# Antibody Fv variants against a Pam3 gp18 domain protein

The target is a cyanophage baseplate Pam3 plug gp18 domain-containing protein from Pseudomonadota.

Target sequence: MMIIPLQAVPSQALSVVLGGQNCQINVYQKSTGLFLDLYVNNAPIITAALCLDRVRLVRTTYQGFIGDLAVADTLSTSDPSYEGLGTRFQLLYLESTDL

Starting Fv: VH: QVQLVQSGAEVKKPGSSVKVSCKASGGFFGLFATHWVRQAPGQGLEWIGRIVPLLDKINYNQKFKGRATITADKSTSTAYMELSSLRSEDTAVYYCARTDKTVAGIWAYWGQGTLVTVSS VL: QIQLTQSPSSLSASVGDRVTITCSASSSIRYAYWYQQKPGKAPKAWIYYTDKLMSGVPSRFSGSGSGTDYTLTISSLQPEDFATYYCQQHDSLPRTFGGGTKVEIK

In silico complex, binder last:
């Protein structure tokens, strides 16, 4: 399991290697919640996924992603918002053996 | 920045159990896996299992199935490993280890080790 | 489970020698992880993601490999490098280690 560093900003994009996979991740706040896009080798895996506390975002291996993502509240059980990213709300990479 | 402090050495008889503690200071306790590893005298490292407290995820090496119990107390930042039905082959130094948030997967933090001696 | 076979199990070398330790996996793994252990001490994290050095690890250490075959190399052995080195895999459960390679200074 790995923590993916985020900034406390309304919108961000980052490139990261997760489990040997070249990933691009977009994280962005809308009025209805925090959303995430995941690309692996420039192919979309998930788009506009709503981030809920400790809820797996990909959830199936047939989508071509090894492992999973989740955002976790380190203080309570609240769903994430951008103000707490990188501190209270952590983006997690869950390896296949964490599932 | 993270320190893992384990409970002291123990001498046990065959058939009894032992519970080793591992208290973490610094960093986020609940998000990181705490692993348990043992090393018999003059031997290599053997993985017992792990716990990720925030996710309520526990995994055991099948070799220890039914004998090892790994738990955690988030309020004290302490992980525990209990090994039951002890045999002389369980004589080893028992380590807790924890991953670092920035160097994915490697066990950057280790406790000092707890010697458990099983003898009749 | 994935078995890791380290070779050699022990070696003796002189200060300044180049030392190579191998780790062979029973099936393909993505990365090797390496730990250094000195007598009476807990293991120390040494190399992650096959070739990335932990902070404070001297640049004379390097790692390489892919698939089933991985190496740790010390380009110019120093007295403080005497230790046992373990490789580890994170591809499957149980987590497994190589049997270790003890490096002794002549």
């Amino acid at each position: 399991m790995m923590i993916i560093p985020l900034q406390a900003v309304p919108s961000q994009a980052l490139s990261v290697v997760l489990g040997g996979q070249n990933c691009q991740i977009n994280v962005y706040q809308k009025s209805t919640g925090l959303f995430l896009d995941l690309y692996v080798n420039n192919a979309p895996i998930i788009t506009a996924a709503l981030c809920l506390d400790r809820v797996r975002l990909v959830r199936t291996t047939y989508q071509g992603f090894i492992g999973d993502l989740a955002v976790a509240d380190t203080l309570s059980t609240s769903d994430p918002s951008y103000e707490g990213l990188g501190t209270r709300f952590q983006l997690l990479y869950l390896e296949s053996t964490d599932l | 920045q993270v320190q893992l402090v384990q409970s002291g050495a123990e001498v046990k008889k065959p058939g009894s159990s032992v519970k080793v503690s591992c208290k973490a200071s610094g960093g986020f306790f609940g998000l990181f896996a705490t692993h348990w590893v043992r090393q018999a005298p003059g031997q290599g490292l053997e993985w017992i299992g792990r716990i990720v407290p925030l996710l309520d995820k526990i995994n055991y090496n099948q070799k220890f199935k039914g004998r090892a119990t790994i738990t955690a107390d988030k309020s004290t930042s302490t992980a525990y490993m209990e090994l039951s039905s002890l045999r002389s082959e369980d004589t080893a130094v028992y380590y807790c280890a924890r991953t670092d948030k920035t160097v994915a997967g490697i066990w950057a933090y280790w406790g000092q080790g707890t010697l458990v001696t099983v003898s009749s | 489970q994935i078995q890791l076979t380290q070779s050699p199990s022990s070696l003796s070398a002189s200060v300044g020698d180049r030392v190579t330790i191998t780790c062979s996996a029973s099936s393909s793994i993505r990365y090797a992880y390496w730990y250094q252990q000195k007598p009476g001490k807990a293991p120390k994290a040494w190399i992650y993601y096959t070739d990335k050095l932990m902070s404070g690890v001297p640049s004379r250490f390097s790692g390489s490999g892919s698939g089933t075959d991985y190496t740790l190399t010390i380009s110019s052995l120093q007295p403080e490098d005497f230790a046992t080195y373990y490789c580890q895999q994170h591809d499957s459960l149980p987590r497994t280690f190589g049997g270790g390679t003890k490096v002794e200074i002549k």

All structures and binding outcomes here are computer predictions, not measurements.

Round 1. The replacements H:G30I and H:T102Y together come out ahead of the starting design in the prediction. (H: and L: mark the heavy and light chains, each numbered sequentially; target residues have no prefix.) Neither original residue keeps a steady hold on the target. In CDR-H3, H:Y102 now lies against I3 and P5, a nonpolar patch suited to an aromatic ring, while H:I30 in CDR-H1 only grazes T74. H:F28 also gains contact with I3, and H:K101 forms a backbone-to-backbone hydrogen bond with it. This variant becomes the parent, the best design so far, on which further replacements are made and judged.

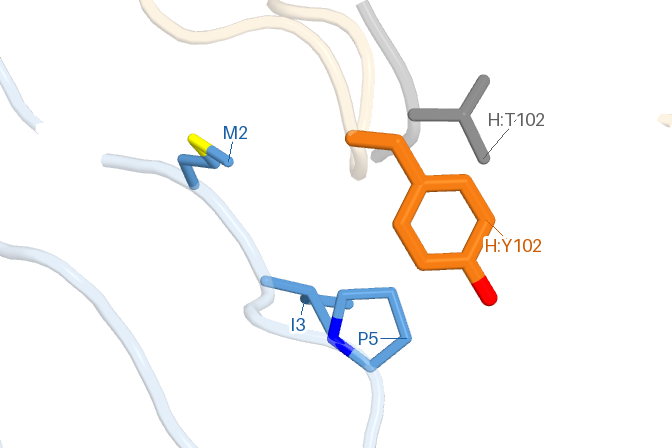
H:T102Y beside M2, I3 and P5, with the old side chain in gray, the new one in orange and target residues in blue. Throughout, dashed lines are the polar contacts of just the one model drawn; the discussion ignores those that don't recur across predictions.

Round 2. H:F28Y with H:D100F is predicted to be neutral. In CDR-H1, H:F28 rests against I3 and T74, whereas the tyrosine keeps only I3. In CDR-H3, H:D100 brushes M1, and the phenylalanine finds no lasting partner despite its size. The parent is unchanged.

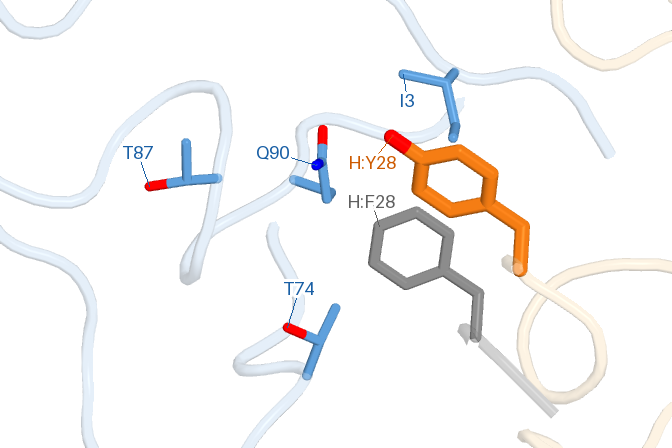
H:F28Y with target residues I3, T74, T87 and Q90.

Round 3. H:K101E gives a better predicted binder. Lysine and glutamate at this CDR-H3 position make the same main-chain hydrogen bond with I3, so the contacts do not explain the gain. The charge reversal may suit the loop's electrostatic surroundings, but that is an inference. H:E101 is carried forward.

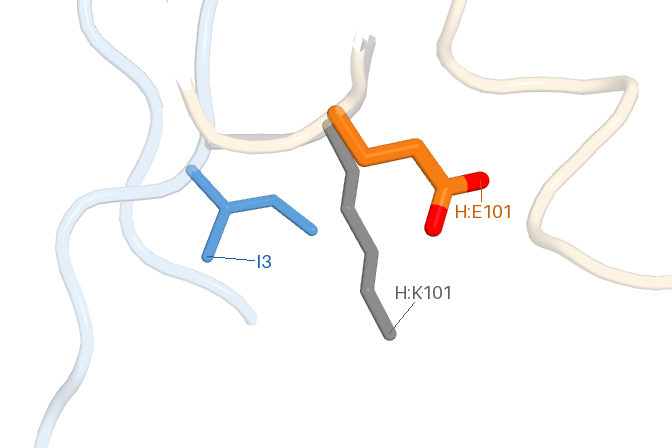
H:K101E next to target residue I3.

Round 4. H:Y102W and L:S92G together fall far behind the parent in the prediction. The tryptophan covers I3 and P5 as the tyrosine does, and L:G92 in CDR-L3 skims T97 just like the serine. Elsewhere, L:Y31 moves its hydrogen bond from the backbone of G20 to that of G19, and H:F28 reaches Q90. These modest shifts do not account for so large a drop, and neither replacement can be blamed alone. Both are discarded.

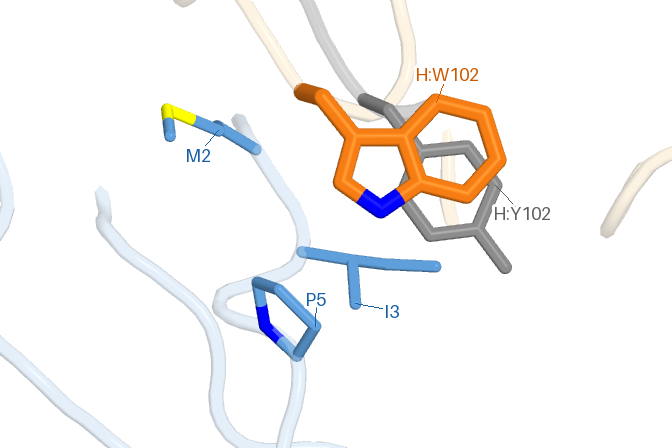
H:Y102W with target residues M2, I3 and P5.

Round 5. Combining H:L31Y with H:E101S is predicted to be strongly deleterious. H:L31 in CDR-H1 sits among T74, Q90 and L92, and the tyrosine loses Q90. H:S101 preserves the backbone bond to I3 but gives up the negative charge introduced in round 3. A poorly fitting ring, the missing charge or both could be responsible. The parent stays.

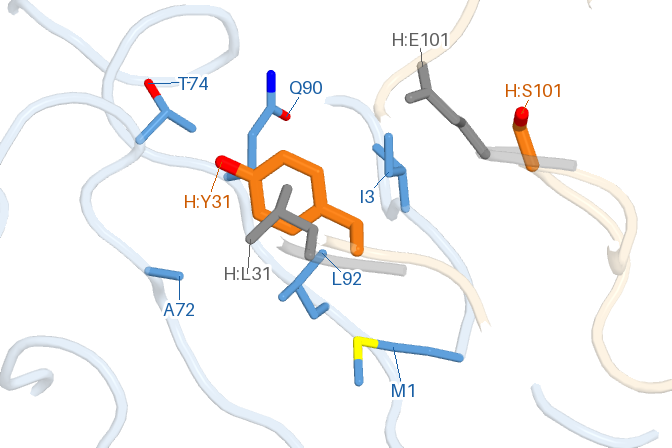
H:L31Y and H:E101S with target residues including I3, T74, Q90 and L92.

Round 6. The prediction puts H:V52I plus L:R95F ahead of the parent. In CDR-H2, H:V52 hardly reaches M1, while the larger isoleucine settles against D98. In CDR-L3, L:F95 stays against T97 but lacks the arginine's hydrogen bond, so the pair can evidently do without it. A ring may cover the threonine's methyl group without the cost of burying a charge, though its contribution is not isolated. Both replacements enter the parent.

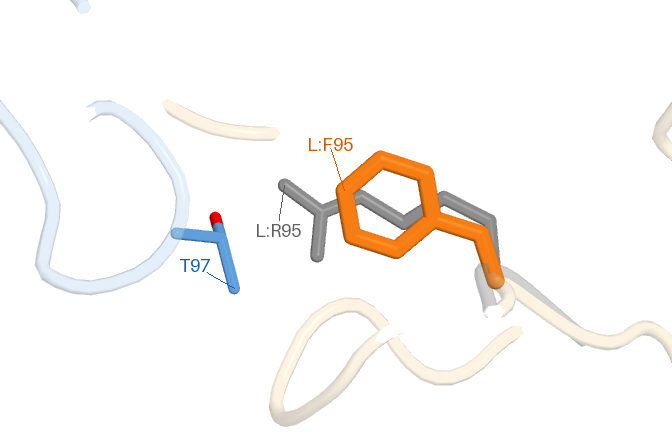
L:R95F beside target residue T97.

Round 7. H:R50K makes a poorer predicted binder. H:R50 in CDR-H2 donates a hydrogen bond to the backbone of T97 and forms a salt bridge with D98, and lysine does the same. However, H:L54 loses A72 and L:Y31 loses its bond to the G20 backbone. The shorter side chain may keep its partners only by shifting the Fv on the target. Arginine is retained.

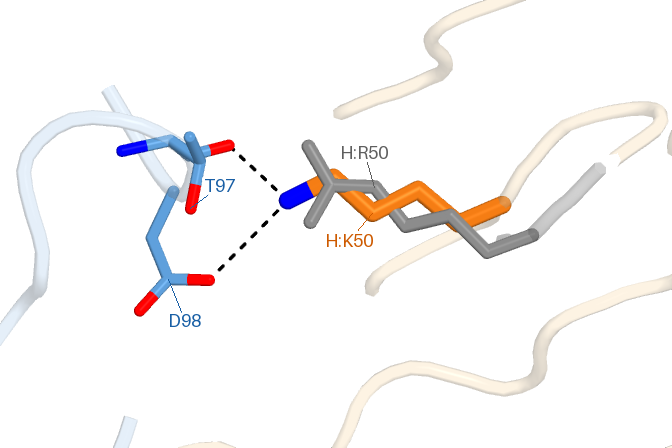
H:R50K with target residues T97 and D98.

Round 8. With H:I52L, the design comes out about level with the parent in the prediction. The leucine leans on M1 instead of D98, and H:L54 also picks up M1. One contact seems to substitute for another at little cost or benefit. The parent keeps H:I52.

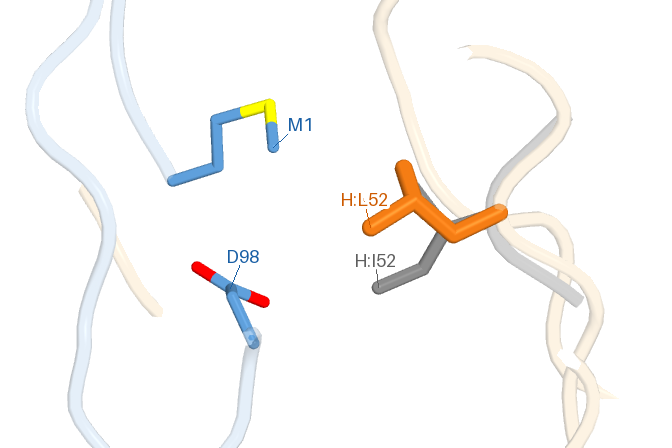
H:I52L with target residues M1 and D98.

Round 9. H:R50Y is predicted to be deleterious. Tyrosine still hydrogen-bonds to the T97 backbone and also lies against that residue, but an uncharged side chain cannot form the salt bridge with D98. H:L54 again loses A72. New contacts elsewhere, including H:I52 with M1 and H:A104 with Y93, apparently do not compensate, and the replacement is dropped.

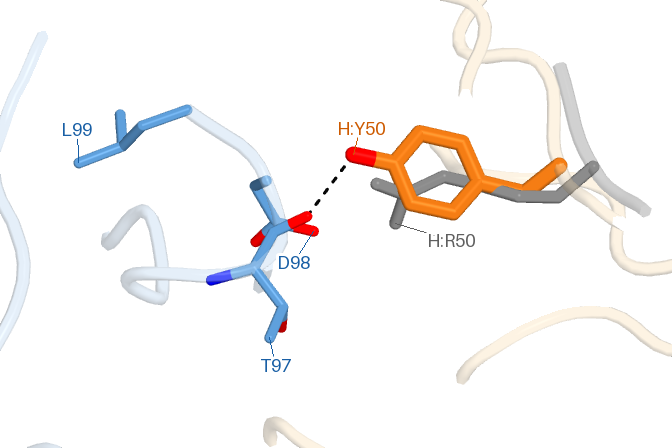
H:R50Y near target residues T97, D98 and L99.

Round 10. H:L55F together with L:Y31W is predicted to be beneficial. H:L55 in CDR-H2 meets only M1, whereas phenylalanine spans M1, R54 and L94. In CDR-L1, L:Y31 touches G19 and bonds to the G20 backbone, while tryptophan simply rests on G20. H:K57 also gains packing against L99, and H:L31 loses I3. The wider cover that H:F55 gives to aliphatic side chains is a plausible source of the gain, but the two replacements are not tested apart. Both are carried forward.

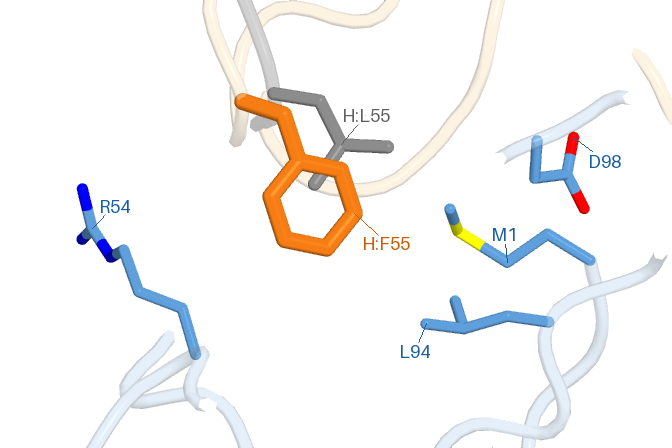
H:L55F among target residues M1, R54, L94 and D98.

Round 11. H:L54I and L:R30K leave predicted binding about where it is. H:L54 in CDR-H2 contacts R54 and A72, and the isoleucine keeps only R54. In CDR-L1, L:R30 makes glancing contact with G19, I66 and E95, while lysine forms a hydrogen bond to the G19 backbone. A loss and a gain may cancel, or neither may matter much. The pair is not adopted.

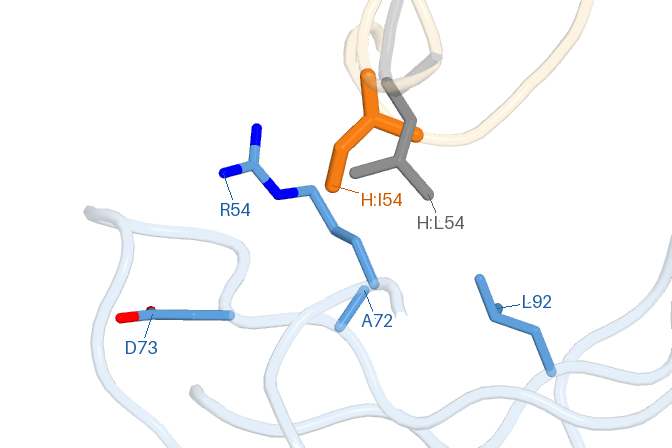
H:L54I with target residues R54, A72, D73 and L92.

Round 12. The variant carrying H:L31D and H:L54F is a much poorer predicted binder. The aspartate leaves the leucine's site on T74, Q90 and L92 for a salt bridge with R54. H:F54 keeps R54 and A72 and spreads onto M1 and L92, while its neighbor H:F55 loses M1 and R54. The likely costs are the vacated leucine site and competition between adjacent rings for one surface, in unknown proportion. The parent stands.

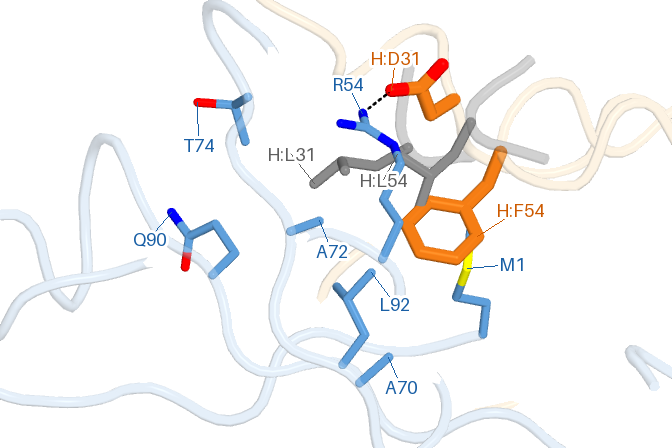
H:L54F and H:L31D with target residues including M1, R54, A72, T74, Q90 and L92.

Round 13. H:A104Y comes out behind in the prediction. The small alanine in CDR-H3 fits against M2 and E95. Tyrosine keeps E95 and adds a hydrogen bond to T97 but loses M2, and L:R30 gains a salt bridge with E95. The close nonpolar fit at M2 may be worth more than these polar additions, which must compete with water. Alanine stays.

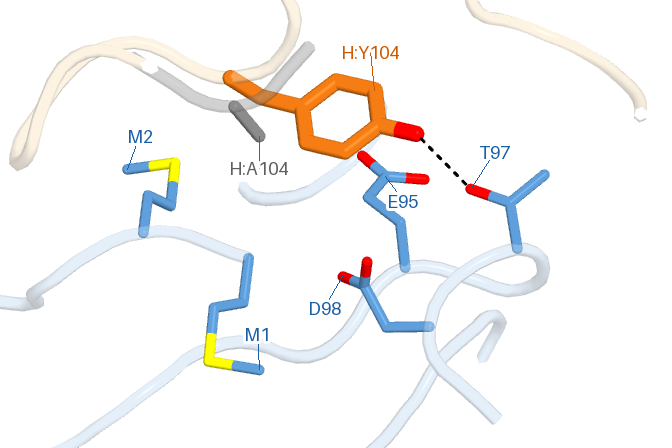
H:A104Y with target residues including M2, E95 and T97.

Round 14. Pairing H:R50P with L:S92A puts the design far behind in the prediction. Proline loses both the hydrogen bond to T97 and the salt bridge with D98, and L:A92 gives up the serine's faint contact with T97. Other CDR-H2 contacts go too: H:I52 with D98, H:L54 with A72 and H:F55 with L94. Proline may distort the strand leading into the loop, although a share for L:S92A cannot be excluded. Neither is kept.

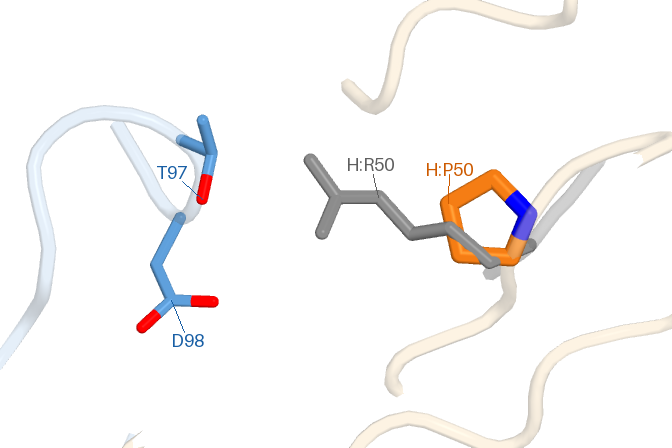
H:R50P beside target residues T97 and D98.

Round 15. H:R50G yields a poorer predicted binder than the parent. With no side chain, the position lets go of T97 and D98. H:K57 also loses D98, and H:L54 loses A72. Since lysine, tyrosine and glycine each fall short as single replacements, the site seems to favor arginine's particular combination of reach, shape and charge. H:R50 remains.

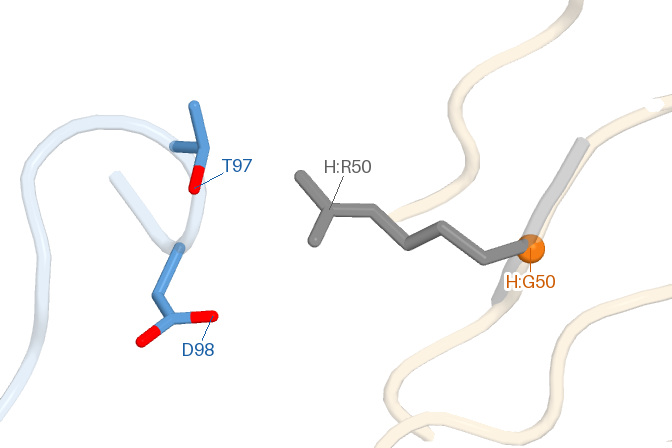
H:R50G with target residues T97 and D98.

Round 16. The predicted effect of H:I52S with L:W31H is neutral. Serine no longer reaches D98, and histidine does not keep the tryptophan's contact with G20. Nearby, H:I30 settles on T74, H:L54 trades A72 for L92, H:F55 loses M1 and H:K57 loses D98. This suggests that the contacts of H:I52 and L:W31 are either minor or readily offset. The parent is left as it is.

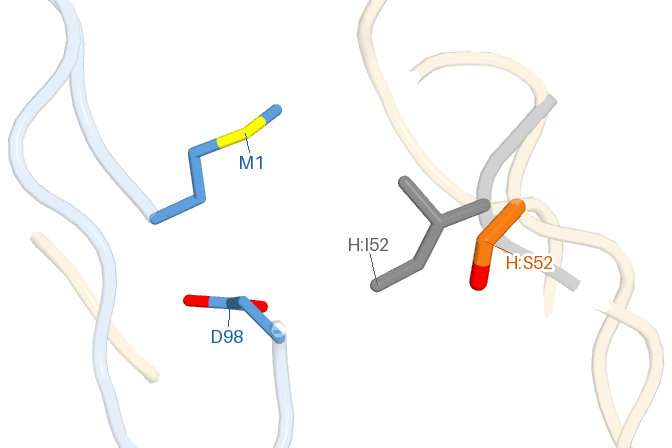
H:I52S near target residues M1 and D98.

Round 17. H:Y102T, a return to the starting residue, is predicted to be deleterious. The tyrosine lies against I3 and P5, whereas threonine only grazes M2 and I3. This isolates one of the round 1 replacements and supports the view that the ring's cover of this patch contributes in its own right. H:Y102 is retained.

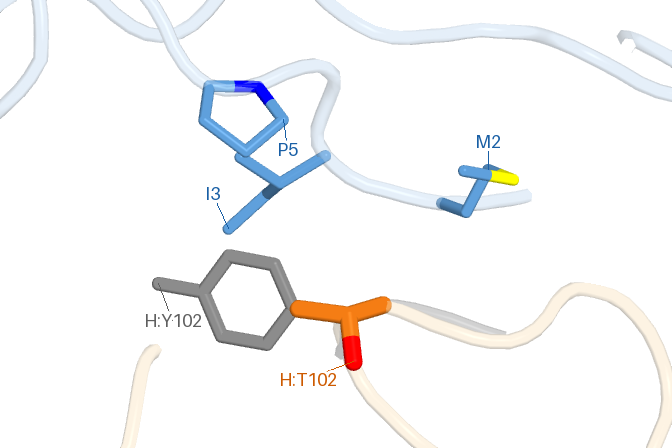
H:Y102T with target residues M2, I3 and P5.

The best design overall is the parent formed in round 10. It carries H:G30I, H:V52I, H:L55F, H:K101E, H:T102Y, L:Y31W and L:R95F. It is a far better predicted binder than the starting Fv, and its interface is modelled with confidence.

Final Fv: VH: QVQLVQSGAEVKKPGSSVKVSCKASGGFFILFATHWVRQAPGQGLEWIGRIIPLFDKINYNQKFKGRATITADKSTSTAYMELSSLRSEDTAVYYCARTDEYVAGIWAYWGQGTLVTVSS VL: QIQLTQSPSSLSASVGDRVTITCSASSSIRWAYWYQQKPGKAPKAWIYYTDKLMSGVPSRFSGSGSGTDYTLTISSLQPEDFATYYCQQHDSLPFTFGGGTKVEIK

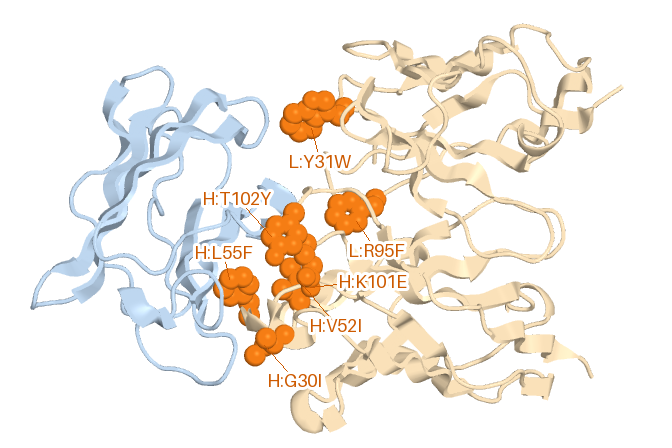
The whole final complex, with the target in pale blue, the binder in pale orange and side chains that differ from the start as orange spheres.

The predictions favor a binder that holds both ends of the target chain, mainly through the heavy-chain loops. At the N-terminal end they favor aromatic cover, with H:F28, H:F32 and H:Y102 around I3 and the tyrosine extending to P5. Glutamate is preferred to lysine at H:101, where the backbone bonds to I3, and a small alanine is preferred to tyrosine at H:104, against M2. On the adjoining surface, the favored design places H:L31 against T74, Q90 and L92, an aliphatic residue at H:54 against R54, and H:F55 across M1, R54 and L94.

At the C-terminal end, the clearest predicted preference is for arginine at H:50, which engages the T97 backbone and the charge of D98. Alongside it, H:K57 bonds to the L99 backbone and L:F95 covers T97. Positions H:52 and L:31 appear more tolerant.

The predictions argue against replacing H:R50, even with lysine, against shrinking H:Y102 to threonine, and against tyrosine at H:104. Tyrosine or aspartate at H:31, phenylalanine at H:54 and tryptophan at H:102 also warrant caution, though each is seen only within a pair of replacements. On this target, an added hydrogen bond or salt bridge does not improve predicted binding in the variants that give up nonpolar packing along with it.